Q: What are the target and the starting design?

A: The target is an IrrE N-terminal-like domain-containing protein from Corynebacterium aquilae, possibly just one domain of it, and the binder is a nanobody. Neither this design nor its variants have been made or tested here: all structures and binding effects are computed.

Target: MAYSAGIRIIWHNGHARGYYDNERRVISLRNGMSDREARSTLAHELGHALHGDTPTPDPVLHARQERRANEFAARLLIDPAELAVAEAAYGADTFTLARELDVSPHLIDTFRATVRTR

Starting nanobody: EVQLVESGGGLVQPGGSLRLSCAASGRTFRPLAMGWYRQAPGKGRELVAGIIRLDIVIGYADSVKGRFTISRDNAKNTLYLQMNSLRPEDTAVYYCAFSRFYLFVDGTDYVDYWGQGTLVTVSS

This is the structural model for those sequences.
């Protein structure tokens, strides 16, 4: 059987920034996002894909899935050494660091929260 | 500009092994996805193996699973493909591929950088 485990990337219009369709093995990203937003959204959706997450009406499970996907995205996109250098050069402001590291601001906050609770 | 240079190809007998390497050079560059594609004569390029940051392997083509192992050495900025139990149908030009923003997908649409390719020939 040929390789079929790859995840396809498609683009959509609408409200959601992105989603992962486990049946089709597709990540969909909203058209018109900046590269920073698209990369961060892609990393988040990859977190769902690697854990096999599917939509759930359970708000507790949903929040857990979202937290895990955000933590995965932060770990994937943010190098601790690069963040430390950026903090030394530009200070601790979340939006400044997000711009310098080219990620969505909430991933900076997620990364810092994850390091603190370790 | 990022440059990718493959090495390790050659002629090998069925059942043999080869290790392909891909060295990345250029300015500061940290890809999201890295992988190996191959192109047999008269066929399109197919994804053989993919790996992302944190050394997470995202998959192998079914035809190579259990025989090939993708890995990387972040310190040397090098991607590897260990190919064991080689078969004549593995004969192809092998390309390393890097993507800054996207996972590897069916086809080649999201590859940002390609190497020049290294020929692997499996023949008696």
């Amino acid at each position: 059987m040929a390789y079929s485990a790859g995840i396809r990337i498609i683009w959509h219009n609408g409200h959601a920034r992105g989603y992962y369709d486990n049946e089709r093995r597709v990540i969909s990203l909203r058209n018109g996002m900046s590269d920073r937003e698209a990369r961060s959204t892609l990393a988040h959706e990859l977190g769902h894909a690697l854990h096999g997450d599917t939509p759930t009406p359970d708000p507790v499970l949903h929040a857990r899935q979202e937290r895990r996907a955000n933590e995965f995205a932060a770990r994937l996109l943010i190098d601790p050494a690069e963040l430390a250098v950026a903090e030394a050069a530009y200070g601790a402001d979340t939006f400044t660091l997000a711009r310098e590291l080219d990620v969505s601001p909430h991933l900076i906050d997620t990364f810092r929260a994850t390091v603190r609770t370790r | 500009e990022v440059q990718l240079v493959e090495s390790g190809g050659g002629l090998v007998q069925p059942g043999g092994s080869l290790r392909l390497s891909c060295a990345a050079s250029g300015r500061t560059f940290r890809p999201l996805a890295m992988g190996w594609y191959r192109q047999a004569p008269g066929k399109g390029r197919e994804l053989v193996a993919g790996i992302i940051r944190l050394d997470i392997v995202i998959g192998y083509a079914d035809s190579v699973k259990g025989r090939f192992t993708i890995s990387r050495d972040n310190a040397k900025n090098t991607l590897y493909l260990q190919m064991n139990s080689l078969r004549p149908e593995d004969t192809a030009v092998y390309y390393c591929a890097f993507s800054r923003f996207y996972l590897f997908v069916d086809g080649t649409d999201y590859v940002d950088y390609w190497g020049q390719g290294t020929l692997v020939t499996v023949s008696s």

Q: How does the nanobody sit?

A: Counting sequentially along each chain, without antibody numbering, its L32 in CDR1 and I52, R53, L54 and I56 in CDR2 gather around the target helix bearing F72, R75 and L76. In CDR3, F101 rests on target R39, Y102 on I9, W11 and L42, and L103 on L46. Framework residue L47 meets target Y3.

Q: The first round changes the binder's CDR3 with Y102→E. What happens?

A: A weaker binder is expected. The tyrosine lies against target I9, W11 and L42, whereas the glutamate variant has no reliable placement. A charge probably suits that nonpolar patch poorly. The start remains the working design.

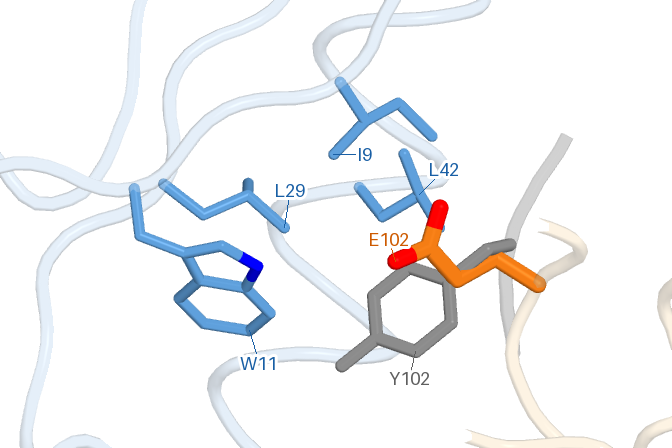
Y102→E beside target I9, W11, L29 and L42, with the old side chain in gray, the new one in orange and target residues in blue. Only one of the repeated predictions is pictured each time, with dashes for its possible hydrogen bonds; the description keeps to bonds found in a majority of the models.

Q: What about L54→R, in CDR2?

A: This is also expected to bind more weakly, and it is dropped. Leucine leans on target R75 and L76. Arginine keeps the L76 contact and hydrogen-bonds to the R75 backbone, but brings two positive charges together, which may outweigh the new bond.

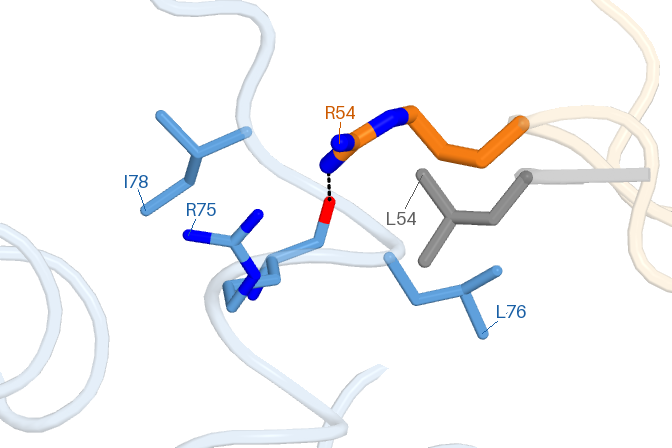
L54→R with target R75, L76 and I78.

Q: And R30→N, in CDR1?

A: Predicted binding is about the same. Arginine only grazes target L76, L77, D79 and E82, while asparagine hydrogen-bonds to D79. The nanobody shifts, gaining contacts with target L77, L50 and R39 but loosening CDR3 from I9, W11 and L46. These may cancel out, and R30 stays.

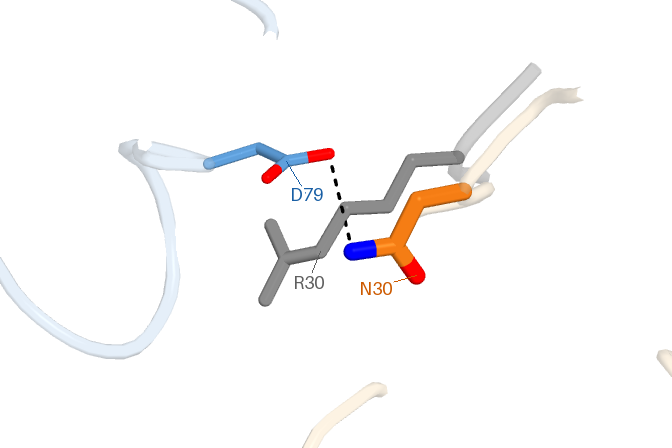
R30→N near target D79, with the old binder laid onto the new pose.

Q: How does I52→W in CDR2 fare?

A: It is expected to be neither stronger nor weaker, so it is not kept. Isoleucine touches target L76, and the larger tryptophan reaches L46 too. As the pose moves, binder F101 picks up target W11 and L42, but Y102 leaves W11 and L103 leaves L46, which looks like an even trade.

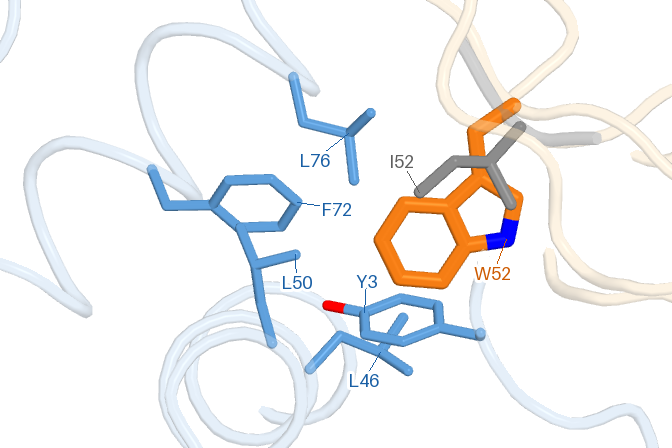
I52→W among target Y3, L46, L50, F72 and L76.

Q: What does V105→P do in CDR3?

A: It gives what is expected to be a much stronger binder, and becomes the working design. Valine skims target I7, R8 and I9, while proline settles against Y3. In the shifted pose, binder L32 gains target L77, I56 gains L50, and D62 forms a backbone hydrogen bond with A2, though Y102 loses W11 and L103 loses L46. Proline restricts the backbone, so it may hold the loop in a favorable shape.

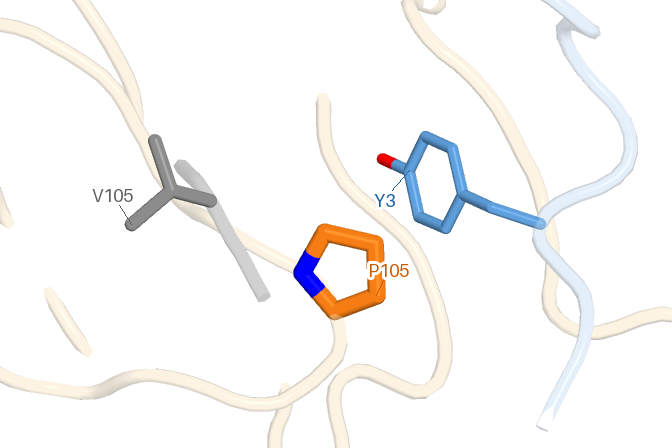
V105→P near target Y3, with the old binder laid onto the new pose.

Q: On that design, what comes of Y102→N?

A: Expect a far weaker binder. Tyrosine covers target I9 and L42, but the small, polar asparagine merely brushes L42. Its neighbors suffer too: F101 loses target L29 and L42, and F104 loses I9. Nonpolar bulk here seems to support the surrounding loop, and Y102 stays.

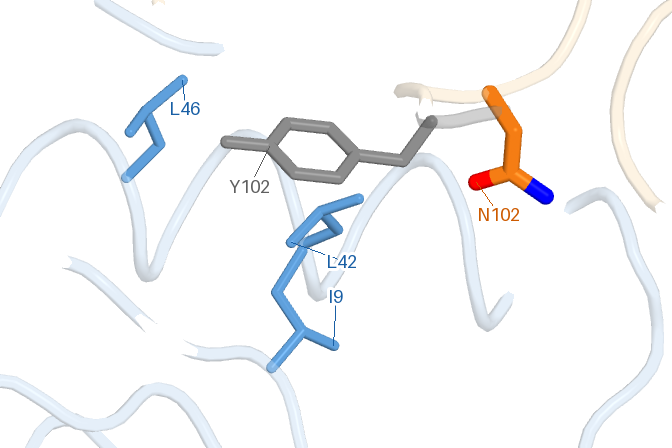
Y102→N with target I9, L42 and L46.

Q: What about G59→Y, in CDR2?

A: The design is expected to be a stronger binder, and the change is carried forward. The contacts do not explain why. Glycine lies loosely by target Y3 and A5, tyrosine finds no consistent partner, and the links from binder L47, D62 and P105 to target A2 and Y3 disappear.

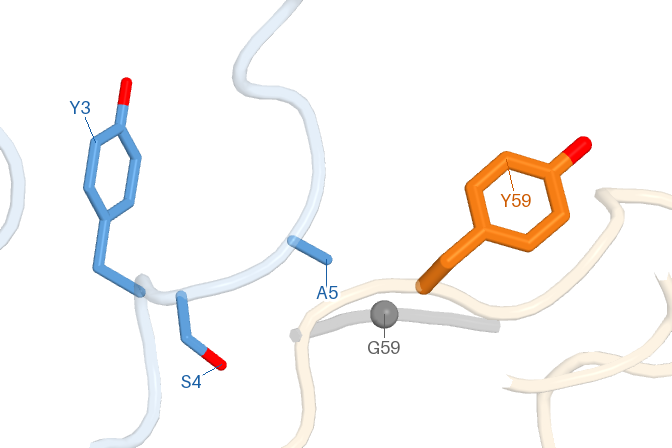
G59→Y near target Y3, S4 and A5.

Q: Back in CDR1, how does L32→K turn out?

A: Much weaker binding is predicted, so the working design keeps L32. Leucine contacts both target L76 and L77, and lysine only L77. Binder R53 rearranges its hydrogen bonds, L54 loses target L76, and F101 loses W11. A charged tip is probably a poor match for the two leucines.

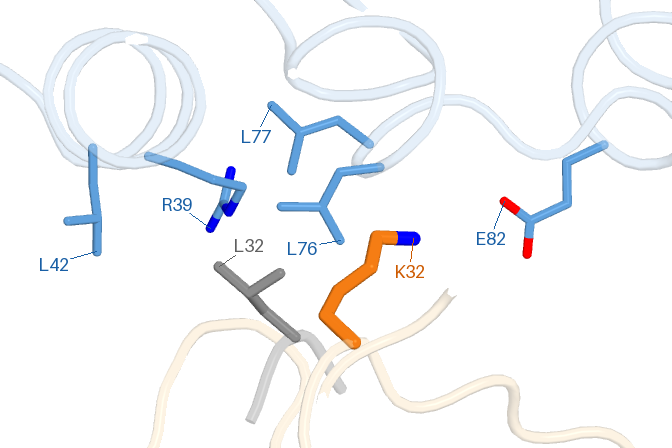
L32→K among target R39, L42, L76, L77 and E82.

Q: And I58→L, in CDR2?

A: Expected binding is essentially unchanged, and I58 is retained. Isoleucine passes lightly over target S4, A5 and G6, and leucine over Y3, L46 and L50. Neither makes firm contact, which may be why the swap matters little.

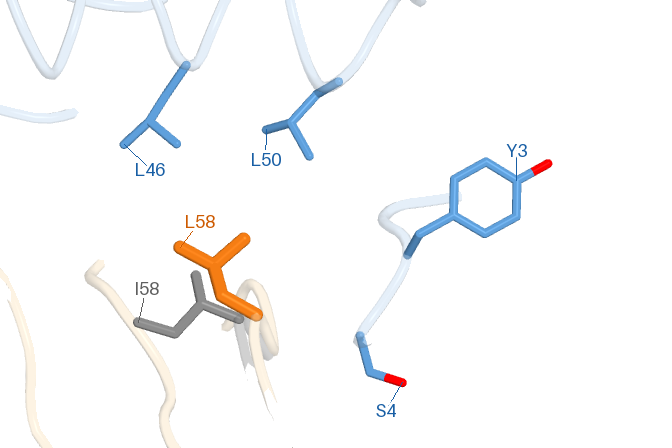
I58→L with target Y3, S4, L46 and L50.

Q: What does Y102→N do now that Y59 is present?

A: Again it is expected to be a far weaker binder, and it is discarded. Tyrosine's close fit against target I9 and L42 dwindles to glancing contact. Binder I58 gains target Y3, while I56 loses L50. Asparagine appears too short and polar for this patch in both settings.

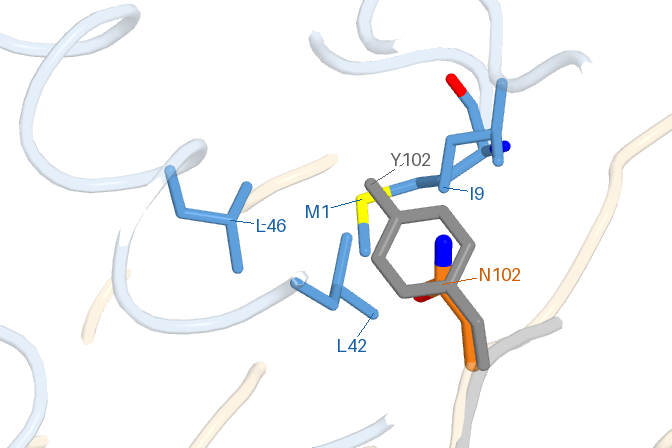
Y102→N with target M1, I9, L42 and L46.

Q: And Y102→M?

A: This one should bind about as well as the working design, by prediction. Methionine lies against target I9 and L42 just as tyrosine does. Taken with glutamate and asparagine, that suggests the position needs a sizable hydrophobic side chain, though not necessarily a ring. Tyrosine stays.

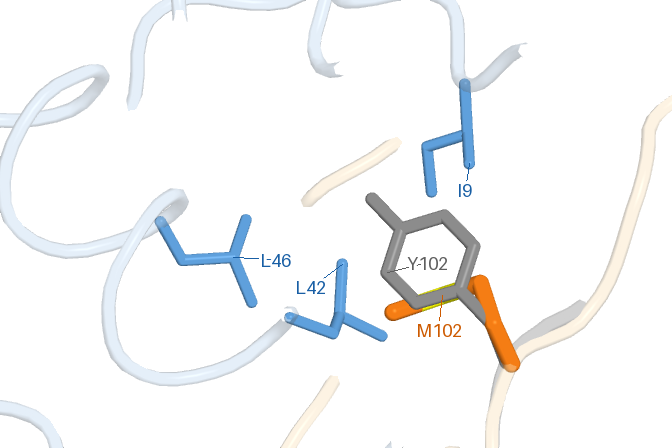
Y102→M with target I9, L42 and L46.

Q: What follows from R53→V, in CDR2?

A: The variant is expected to be a much weaker binder and is set aside. Arginine rests on target L76 and hydrogen-bonds to the backbone of L76 and L77. With valine, no trustworthy pose emerges. Its short side chain cannot donate hydrogen bonds, so an anchor is probably lost.

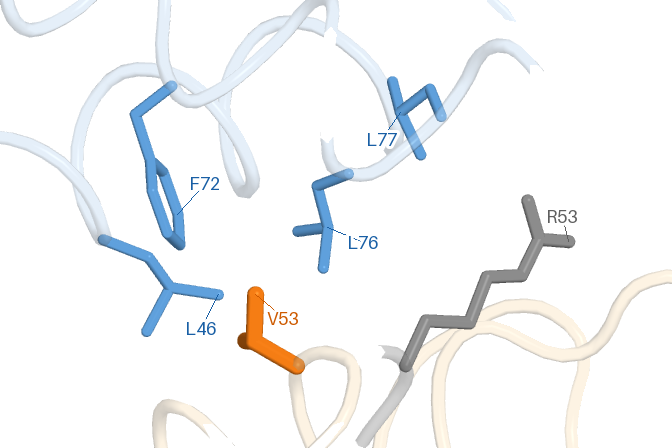
R53→V near target L46, F72, L76 and L77, with the variant laid onto the earlier design's pose.

Q: How about F104→Q, in CDR3?

A: A stronger binder is expected, and Q104 joins the working design. Phenylalanine simply touches target I9, in a strand. Glutamine keeps that contact and adds a hydrogen bond to the I9 backbone. Binder Y102 also bonds to the I7 backbone, F101 reaches I9, and Y59 meets G6. An amide may suit this spot because it can pair with exposed backbone.

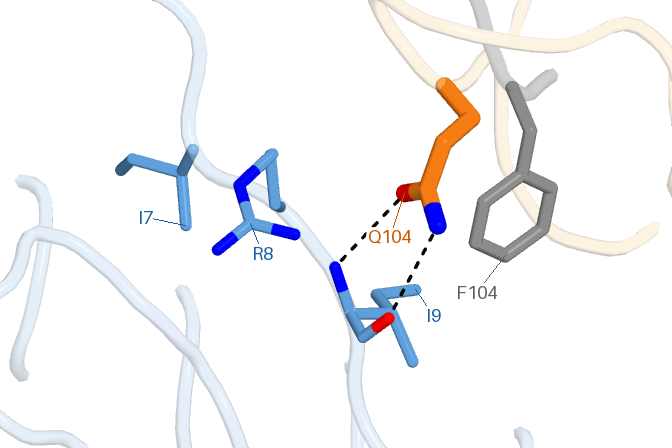
F104→Q with target I7, R8 and I9.

Q: What does D106→W do in the same loop?

A: It leaves predicted binding roughly level and is not adopted. Aspartate forms a salt bridge with target R8, whereas tryptophan spreads over G6, I7 and R8. Binder Y102 gains target L46 and Y110 gains I9, but F101 loses I9 and Y102 loses its bond to I7. Added packing seems to offset the lost polar contacts.

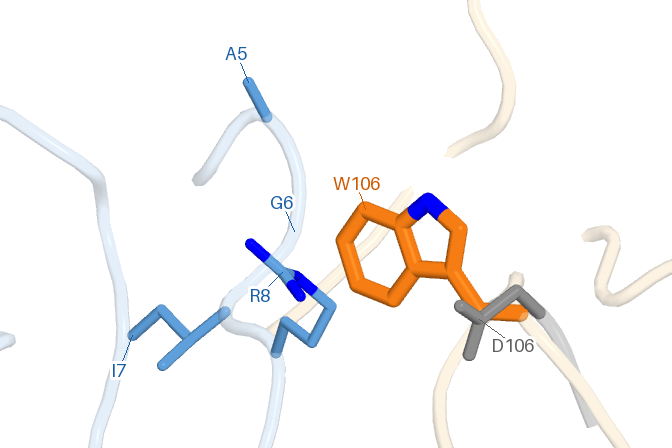
D106→W with target A5, G6, I7 and R8.

Q: And L32→P, in CDR1?

A: Binding is expected to be weaker, so L32 remains. Proline still touches target L76 and L77, but binder L54 trades L76 for F72, F101 loses I9, and Y102 no longer rests against I7. As with lysine, contacts elsewhere are disturbed, suggesting that leucine's shape helps seat the other loops.

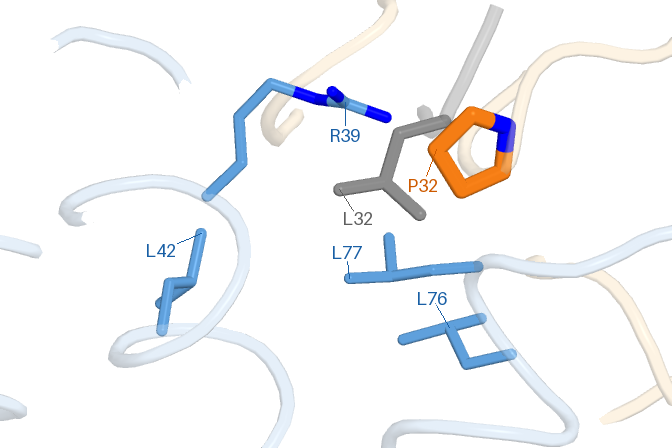
L32→P with target R39, L42, L76 and L77.

Q: Which design comes out best overall?

A: The one carrying V105→P, G59→Y and F104→Q. It is expected to be a far stronger binder than the start, and its interface is predicted with confidence.

Final nanobody: EVQLVESGGGLVQPGGSLRLSCAASGRTFRPLAMGWYRQAPGKGRELVAGIIRLDIVIYYADSVKGRFTISRDNAKNTLYLQMNSLRPEDTAVYYCAFSRFYLQPDGTDYVDYWGQGTLVTVSS

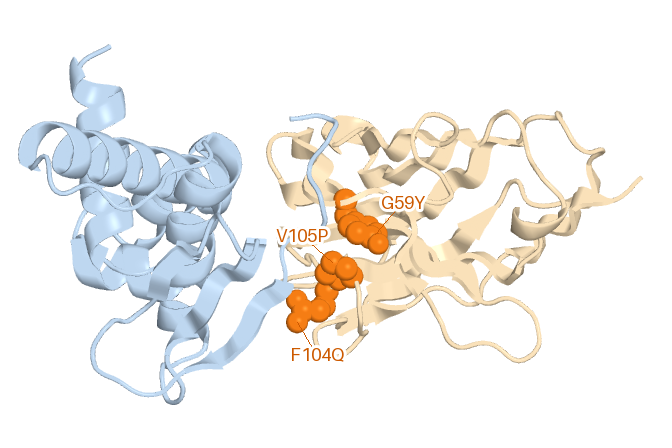
The whole final complex, with the target in pale blue, the binder in pale orange and the side chains that differ from the start as orange spheres.

Q: What does this target want from a binder?

A: The predictions favor nonpolar packing in two areas, secured by hydrogen bonds to the target's backbone. On the helical surface of target L50, F72, L76 and L77, binder L32, I52, L54 and I56 supply the packing, while R53 bonds to the backbone. Around target I9, W11 and L42, binder F101 makes broad contact, and position 102 needs a large hydrophobic residue, tyrosine or methionine.

Beside target residues 6 to 9, the predictions favor glutamine at binder position 104 for backbone bonding and proline at 105, perhaps for loop shape. Tyrosine at 59 helps for unclear reasons. Positions 30, 52, 58 and 106 tolerate the substitutions tried, although R30 and D106 end up in salt bridges with target E82 and R8.

The predictions argue against glutamate or asparagine at binder position 102, lysine or proline at 32, valine in place of R53, and arginine at 54, next to the positive charge of target R75.